# Side-chain swaps in a minibinder against a Vibrio cholerae DUF4145 domain-containing protein

Target sequence: MQLEDKLQDESDRSAFLIIGALIEGRLEKVILAKLKEGSVLNHFGSGSFNNRINLAYSLGLIDSSRKALYHKFRDVRNKVAHSADFIDLSDVKIESVFSSHPSFGEELDNKVRAEVKRQDPEGMLNIDEFWTARRKFEFVFISEIRFLDLLAKSVERVA

Starting binder: VRLRRYLREISEEEIDAALRLYVTIHRASNEGGGDDDDRDKQDAIDAFILVLFRAFLRVYARRQ

Predicted structure:
Amino acid sequence: MQLEDKLQDESDRSAFLIIGALIEGRLEKVILAKLKEGSVLNHFGSGSFNNRINLAYSLGLIDSSRKALYHKFRDVRNKVAHSADFIDLSDVKIESVFSSHPSFGEELDNKVRAEVKRQDPEGMLNIDEFWTARRKFEFVFISEIRFLDLLAKSVERVA
Amino acid sequence: VRLRRYLREISEEEIDAALRLYVTIHRASNEGGGDDDDRDKQDAIDAFILVLFRAFLRVYARRQ
């Protein structure tokens, strides 16, 4: 079962937690592929989500745009995790992940809408019903997970 | 349901090819490729995003 299928039935809170764990694990994988003795990272607190994002950036593995995206995701995920009252999460919280990231905001929405018009010339899909904040969140971060997986396989280890 | 009749199937090979191209461009940017040919970089990024979006849309159409 693909990740998209597994996420469809999850609450927004659960989706943030699942995707967070996957991104964090993928960042570790990329860092370990880069570092000669990166196994030390696995056993110490320097492997926190915050630290993994910063280290991946400092090693040149991700650019500043991804760094900002992952930090914003981490901020919102942490707020979700601290919502002990099981408060229903709104699309506004999901949308705030993208508010400061130019590549995944209005420009992405425009590209997606144009592509749907190409793939669905008959207008069978109600794009406003489909392209919700939750769908965008799924698309963006599943794509990031795929990118990090391939990046880990293509990174040259430090000599 | 009916949407899947209009969706072109996209193979795992196509997804993998788009990802390899995107990673290559990402690494070139990190190695100081500069901002010359920004249009070519953006076109490759757009192609990668659209390939992945088509695959994502196919999963959605099957789950309706």
């Amino acid at each position: 079962m693909q990740l998209e299928d597994k996420l469809q039935d999850e609450s927004d809170r659960s989706a943030f937690l699942i995707i967070g764990a996957l991104i964090e694990g993928r960042l570790e994988k990329v860092i370990l592929a880069k570092l000669k003795e990166g196994s030390v990272l696995n056993h110490f607190g320097s492997g926190s989500f915050n630290n993994r994002i910063n280290l991946a950036y400092s090693l040149g593995l991700i650019d500043s745009s991804r760094k900002a995206l992952y930090h914003k995701f981490r901020d919102v995920r942490n707020k979700v995790a601290h919502s002990a009252d099981f408060i229903d999460l709104s699309d506004v919280k999901i949308e705030s992940v993208f508010s400061s990231h130019p590549s995944f905001g209005e420009e992405l929405d425009n590209k997606v809408r144009a592509e749907v018009k190409r793939q669905d010339p008959e207008g069978m899909l109600n794009i406003d019903e489909f392209w919700t904040a939750r769908r965008k969140f799924e698309f963006v971060f599943i794509s990031e997970i795929r990118f990090l997986d391939l990046l880990a396989k293509s990174v040259e280890r430090v000599a | 349901v009916r949407l899947r009749r209009y969706l072109r199937e996209i193979s795992e090979e196509e997804i993998d090819a788009a990802l390899r191209l995107y990673v290559t461009i990402h690494r070139a940017s990190n190695e100081g490729g500069g901002d010359d040919d920004d249009r070519d970089k953006q076109d490759a990024i757009d192609a990668f995003i659209l390939v992945l979006f088509r695959a994502f849309l196919r999963v959605y159409a099957r789950r309706q």

All structures and outcomes here are computed predictions, and no affinity has been measured.

## Trial 1

Together, p.Val23Ile in binder helix 1 and p.Leu52Tyr in helix 2 greatly improve predicted binding. The longer Ile23 keeps target Phe147 and Leu150 and reaches Leu151. Tyr52 retains leucine's contacts with target Phe139, Ser143 and Arg146, adds Met1 and hydrogen-bonds to Glu4. Either gain could be responsible, and both swaps enter the parent sequence.

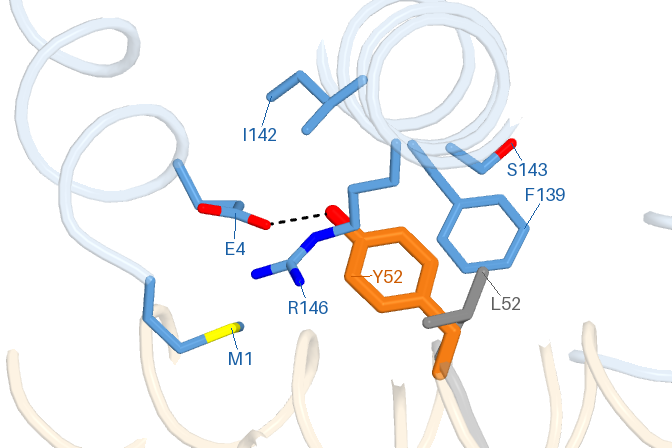
Binder p.Leu52Tyr, with the old side chain gray and the new one orange, near target Glu4, Phe139, Ser143 and Arg146 in blue. Throughout, dashed lines are the polar contacts of just the one model drawn; the text follows the consensus of the predictions, so the two can differ.

## Trial 2

With p.Leu19Phe in helix 1 and p.Leu50Ile in helix 2, predicted binding is sharply reduced. No reliable complex emerges, so the new contacts are unknown. In the parent sequence, Leu19 lies against target Arg146, Phe147 and Leu150, and Leu50 against Glu115. A rigid ring or earlier branching may fit these sites poorly.

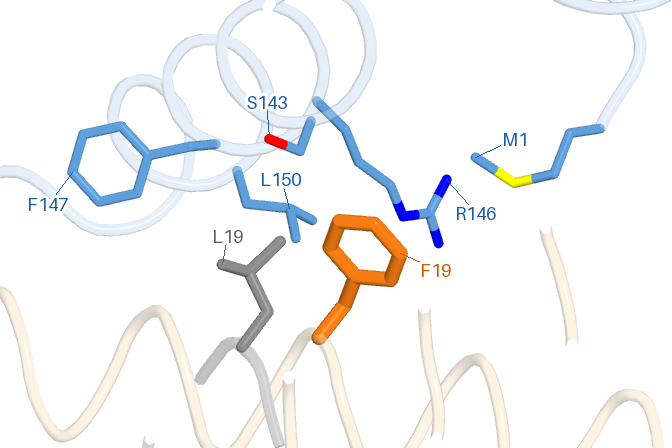
Binder p.Leu19Phe near target Arg146, Phe147 and Leu150.

## Trial 3

The swaps p.Leu3Lys, in the N-terminal loop, and p.Asn30Gln, in helix 1, improve predicted binding. Neither residue at position 3 engages the target consistently. Asn30 only grazes the target's Gly60–Asp63 loop, whereas Gln30 hydrogen-bonds to the Gly60 and Ile62 backbone and touches Asp63. Its longer reach is the plausible cause, and both swaps are kept.

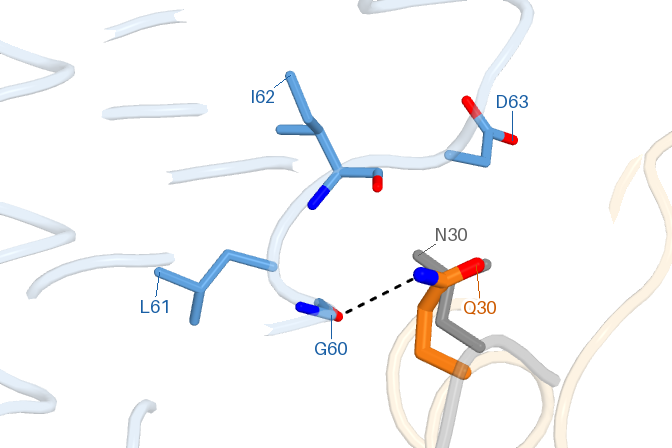
Binder p.Asn30Gln beside target Gly60, Leu61, Ile62 and Asp63.

## Trial 4

Combining p.Asp16Asn and p.Leu19Phe in helix 1 with p.Tyr60Trp in helix 2 greatly reduces predicted binding. The binder cannot be placed reliably. Previously, its Asp16 skims target Leu150, and its Tyr60 rests on target Leu125 and Phe130. The recurrence of Phe19 makes it a suspect, without isolating it.

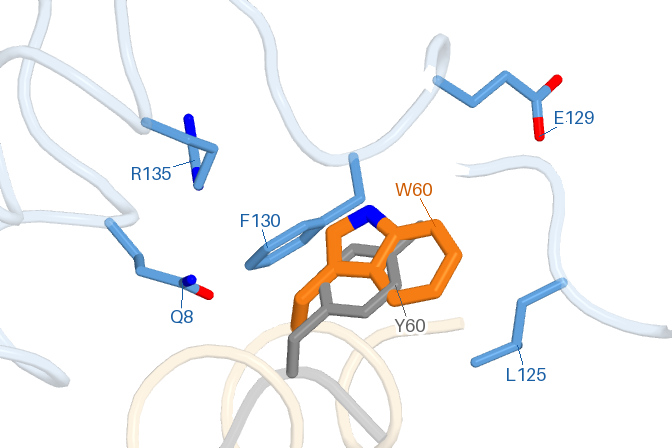
Binder p.Tyr60Trp near target Leu125, Glu129, Phe130 and Arg135.

## Trial 5

After p.Tyr22Glu and p.His26Leu, both in helix 1, predicted binding is reduced. Glu22 replaces tyrosine's hydrogen bond to target Arg66 with a salt bridge but gives up target Phe147. Leu26 cannot make histidine's hydrogen bond to the target's Leu61 backbone and scarcely reaches Phe147. These losses apparently outweigh the charge pairing.

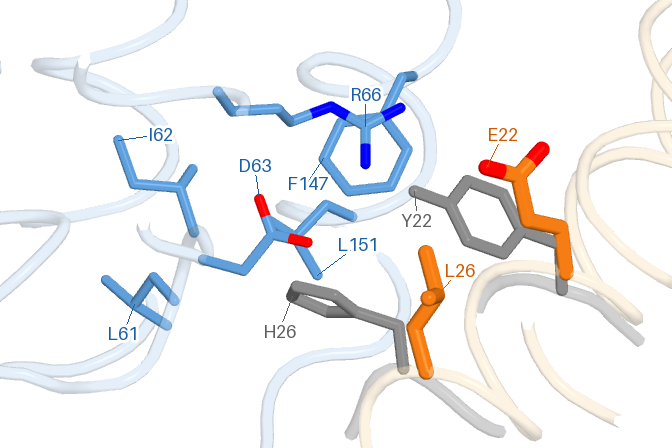
Binder p.Tyr22Glu and p.His26Leu near target Leu61, Arg66 and Phe147.

## Trial 6

The loop reversion p.Lys3Leu, paired with p.Tyr60Trp, leaves predicted binding essentially unchanged. Binder Leu3 picks up target Leu125, while Trp60 loses that contact and retains target Phe130. Tryptophan thus appears tolerated at position 60, but neither swap is adopted.

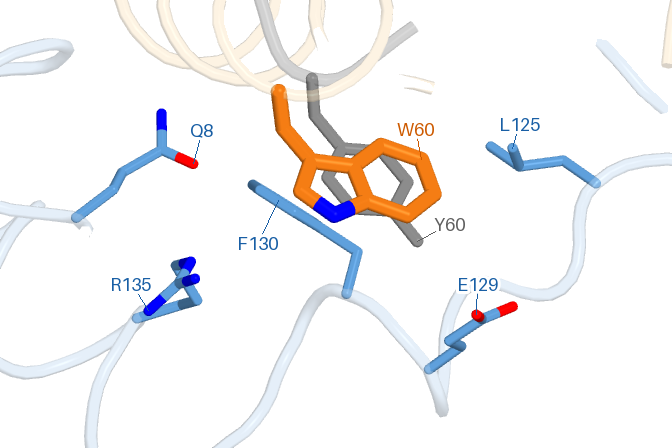
Binder p.Tyr60Trp beside target Leu125 and Phe130.

## Trial 7

When p.Tyr22Glu accompanies the helix 2 swaps p.Val59Arg and p.Tyr60Trp, predicted binding is strongly reduced. Glu22 pairs with target Arg66 and this time keeps Phe147. Arg59 touches target Gln2 in place of Met1, and Trp60 extends to target Glu129 and Arg135. Although binder Gln30 loses its bond to target Gly60, the contacts do not readily explain so large a drop.

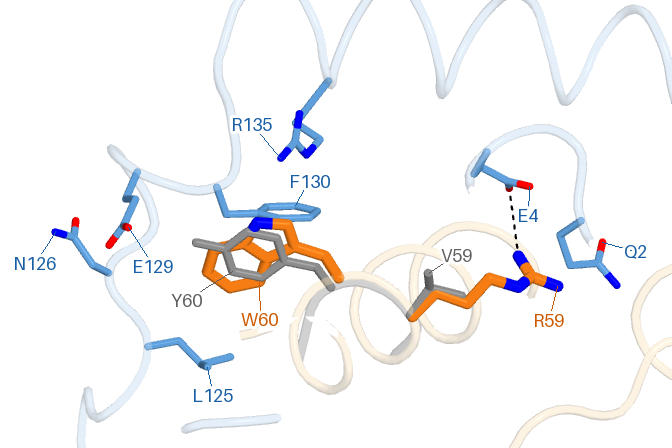
Binder p.Val59Arg and p.Tyr60Trp near target Gln2, Leu125, Glu129, Phe130 and Arg135.

## Trial 8

Introducing p.Arg27Gln in helix 1 with p.Gln42Glu and p.Phe56Gln in helix 2 greatly reduces predicted binding. No dependable bound arrangement results. In the parent sequence, Arg27 contacts target Leu151 and Ser154, Gln42 hydrogen-bonds to target Ser103, and Phe56 sits among target Glu4, Phe130, Arg135, Glu138 and Phe139. Replacing that well-surrounded ring with a polar amide may be especially costly.

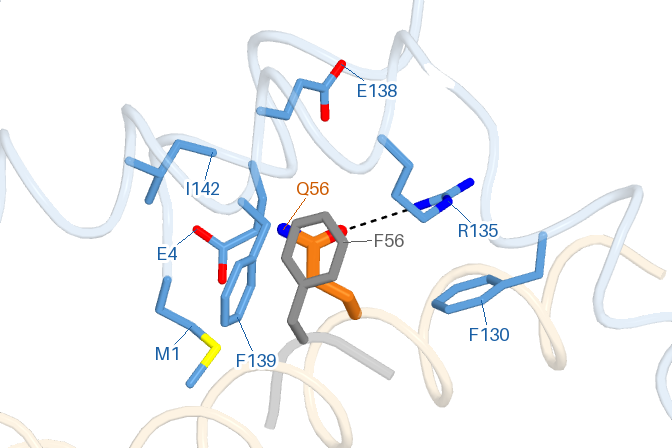
Binder p.Phe56Gln among target Glu4, Phe130, Arg135, Glu138 and Phe139.

## Trial 9

With p.Ile15Leu in helix 1 and p.Arg54Tyr in helix 2, predicted binding is much reduced. The binder's placement becomes uncertain. Its original Ile15 only brushes target Met1 and Arg146, but Arg54 forms a salt bridge with target Glu115. Uncharged tyrosine cannot supply this, which may explain the loss.

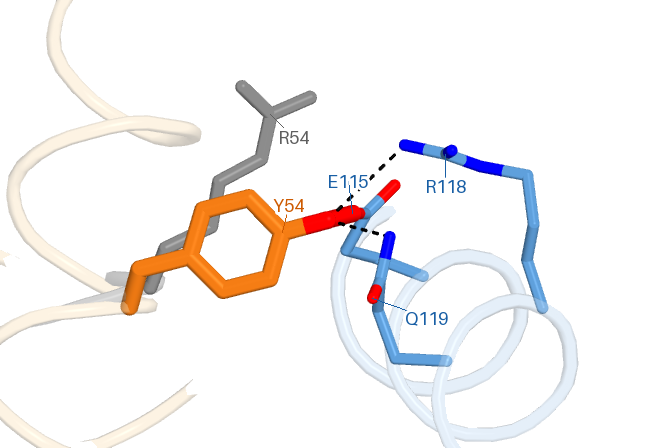
Binder p.Arg54Tyr near target Glu115, Arg118 and Gln119.

## Trial 10

The pair p.Leu19Trp in helix 1 and p.Phe48Asn in helix 2 severely reduces predicted binding. Again, no credible complex forms. Tryptophan may be too bulky for leucine's place beside target Arg146, Phe147 and Leu150. Binder Phe48 has only marginal contact with target Ser143, though asparagine could destabilize the helix itself.

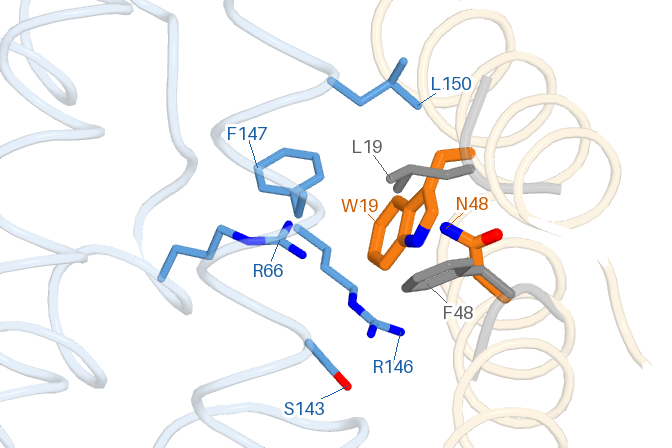
Binder p.Leu19Trp and p.Phe48Asn near target Ser143, Arg146, Phe147 and Leu150.

## Trial 11

For p.Ile49Val, p.Val59Arg and p.Tyr60Trp, all in helix 2, predicted binding is improved. The smaller Val49 keeps target Phe104 and Phe139 and adds His101 and Ser103, perhaps letting the helix sit closer. Arg59 loses valine's contact with target Met1 and stays peripheral, while Trp60 covers target Leu125, Glu129, Phe130 and Arg135. Since trial 7 shares the last two swaps, the contrast points to harm from Glu22, benefit from Val49, or both. All three swaps join the parent sequence.

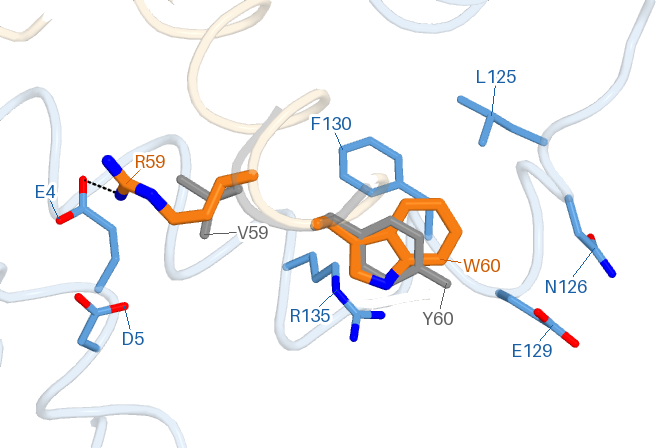
Binder p.Val59Arg and p.Tyr60Trp near target Glu4, Asp5, Leu125, Glu129, Phe130 and Arg135.

## Trial 12

Pairing p.Leu19Phe with p.Ala55Tyr in helix 2 greatly reduces predicted binding. Tyr55 touches target Glu4 and hydrogen-bonds to Arg146, where alanine makes no lasting contact. However, Phe19 exchanges target Phe147 and Leu150 for Ser143, and binder Glu12 loses its salt bridge to target Arg146. Every aromatic tried at position 19 accompanies a large loss, suggesting a poor fit, although none is tested alone.

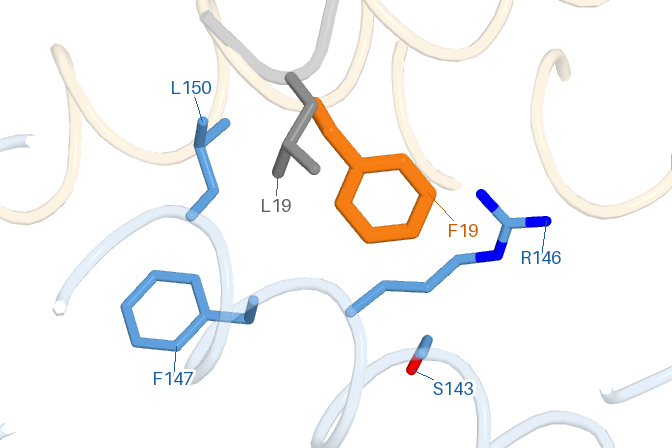
Binder p.Leu19Phe near target Ser143, Arg146, Phe147 and Leu150.

## Trial 13

The loop swaps p.Arg2Pro and p.Tyr6Gln, with p.Arg63Ser near the end of helix 2, reduce predicted binding. Position 2 stays clear of the target. Gln6 loses tyrosine's contact with target Gln119, and the short Ser63 loses arginine's hydrogen bond to target Gln8. Either loss could contribute.

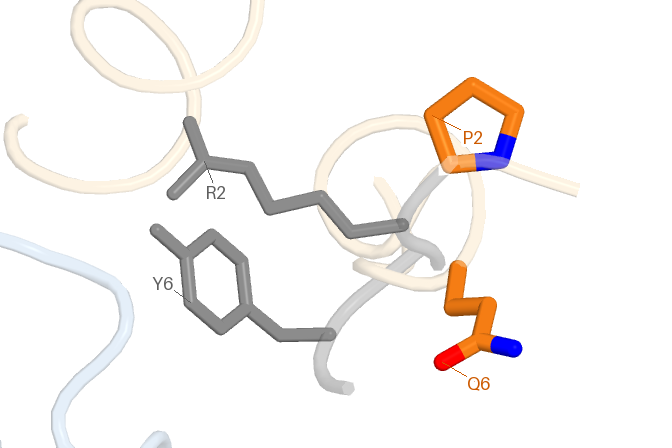
Binder p.Arg2Pro and p.Tyr6Gln, with the old binder overlaid on the new pose and no target residue close enough to draw.

## Trial 14

With p.Ile15Pro in helix 1 and p.Phe48Tyr in helix 2, predicted binding is greatly reduced. Tyr48 turns a simple contact with target Ser143 into a hydrogen bond. Pro15 loses isoleucine's faint contact with target Arg146, and the salt bridge from binder Glu12 to that arginine disappears. Proline lacks a backbone hydrogen-bond donor and may distort the helix.

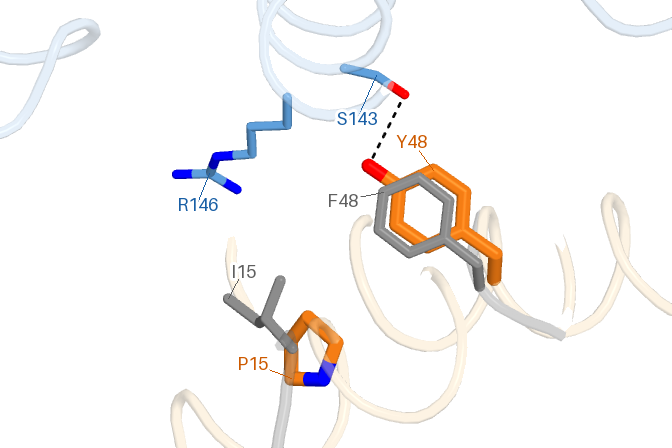
Binder p.Ile15Pro and p.Phe48Tyr near target Ser143 and Arg146.

## Trial 15

Under p.Tyr6Gln in the loop and p.Ile45Phe in helix 2, predicted binding is about unchanged. Gln6 again lets go of target Gln119, so that contact may be dispensable. Phe45 keeps target Ser103 and trades Pro102 for His101 and Phe104, while binder Val49 loses target His101 and Ser103. Contacts seem merely redistributed, and the parent sequence stands.

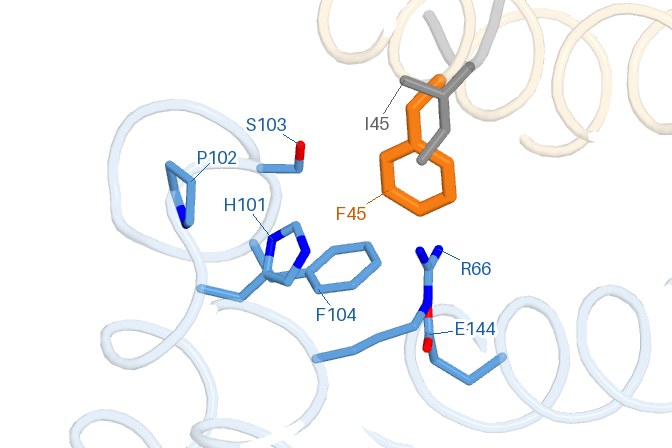
Binder p.Ile45Phe beside target His101, Pro102, Ser103 and Phe104.

## Trial 16

Combining the loop swap p.Ser11Thr with p.His26Leu markedly reduces predicted binding. Position 11 has no persistent target contact either way. Leu26 keeps target Phe147 but loses the Leu61 backbone bond, and binder Gln30 releases target Ile62 and Asp63. As in trial 5, removing histidine seems to loosen the hold on this target loop.

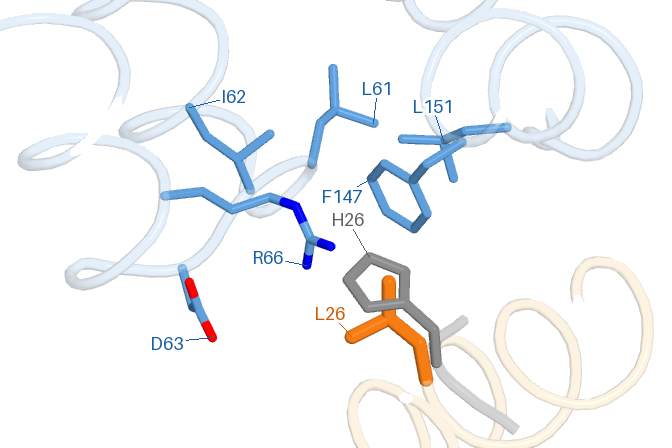
Binder p.His26Leu near target Leu61, Ile62, Asp63 and Phe147.

## Final design

The best design comes from trial 11 and carries p.Leu3Lys, p.Val23Ile, p.Asn30Gln, p.Ile49Val, p.Leu52Tyr, p.Val59Arg and p.Tyr60Trp. Its predicted binding is greatly improved over the start, and its interface is modelled with confidence.

Final binder: VRKRRYLREISEEEIDAALRLYITIHRASQEGGGDDDDRDKQDAIDAFVLVYFRAFLRRWARRQ

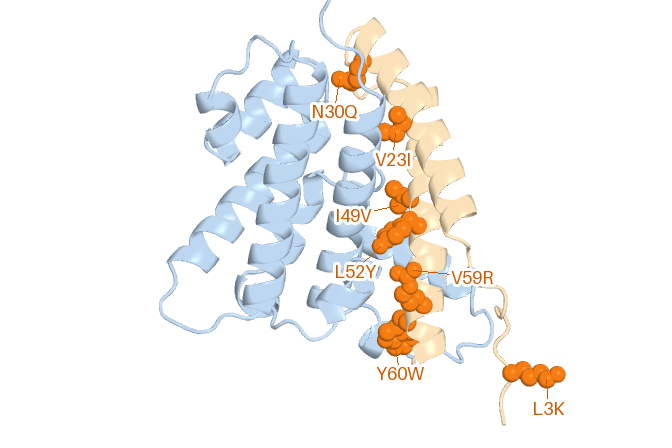
The final complex, with the target pale blue, the binder pale orange and side chains that differ from the start as orange spheres.

## What the predictions favor

Because swaps are always tested together, these preferences are inferences. In binder helix 1, the predictions favor aliphatic Leu19 and Ile23 against target Phe147 and Leu150, and Tyr22 spanning target Arg66 and Phe147. Binder His26 and Gln30 supply polar groups that reach the backbone of the target's Gly60–Ile62 loop.

In binder helix 2, they favor compact Val49 by target Phe104 and Phe139, Tyr52 bonded to target Glu4, and positively charged Arg54 opposite target Glu115. Binder Phe53, Phe56, Leu57 and an aromatic at position 60 cover the largely nonpolar surface around target Leu125, Phe130 and Phe139, although positions 53 and 57 are never varied.

The predictions argue against aromatics at binder position 19, glutamate at 22, leucine at 26 and proline within helix 1, and more tentatively against removing Arg54 or Phe56. A new salt bridge or hydrogen bond is no guarantee of improvement when existing contacts are disturbed.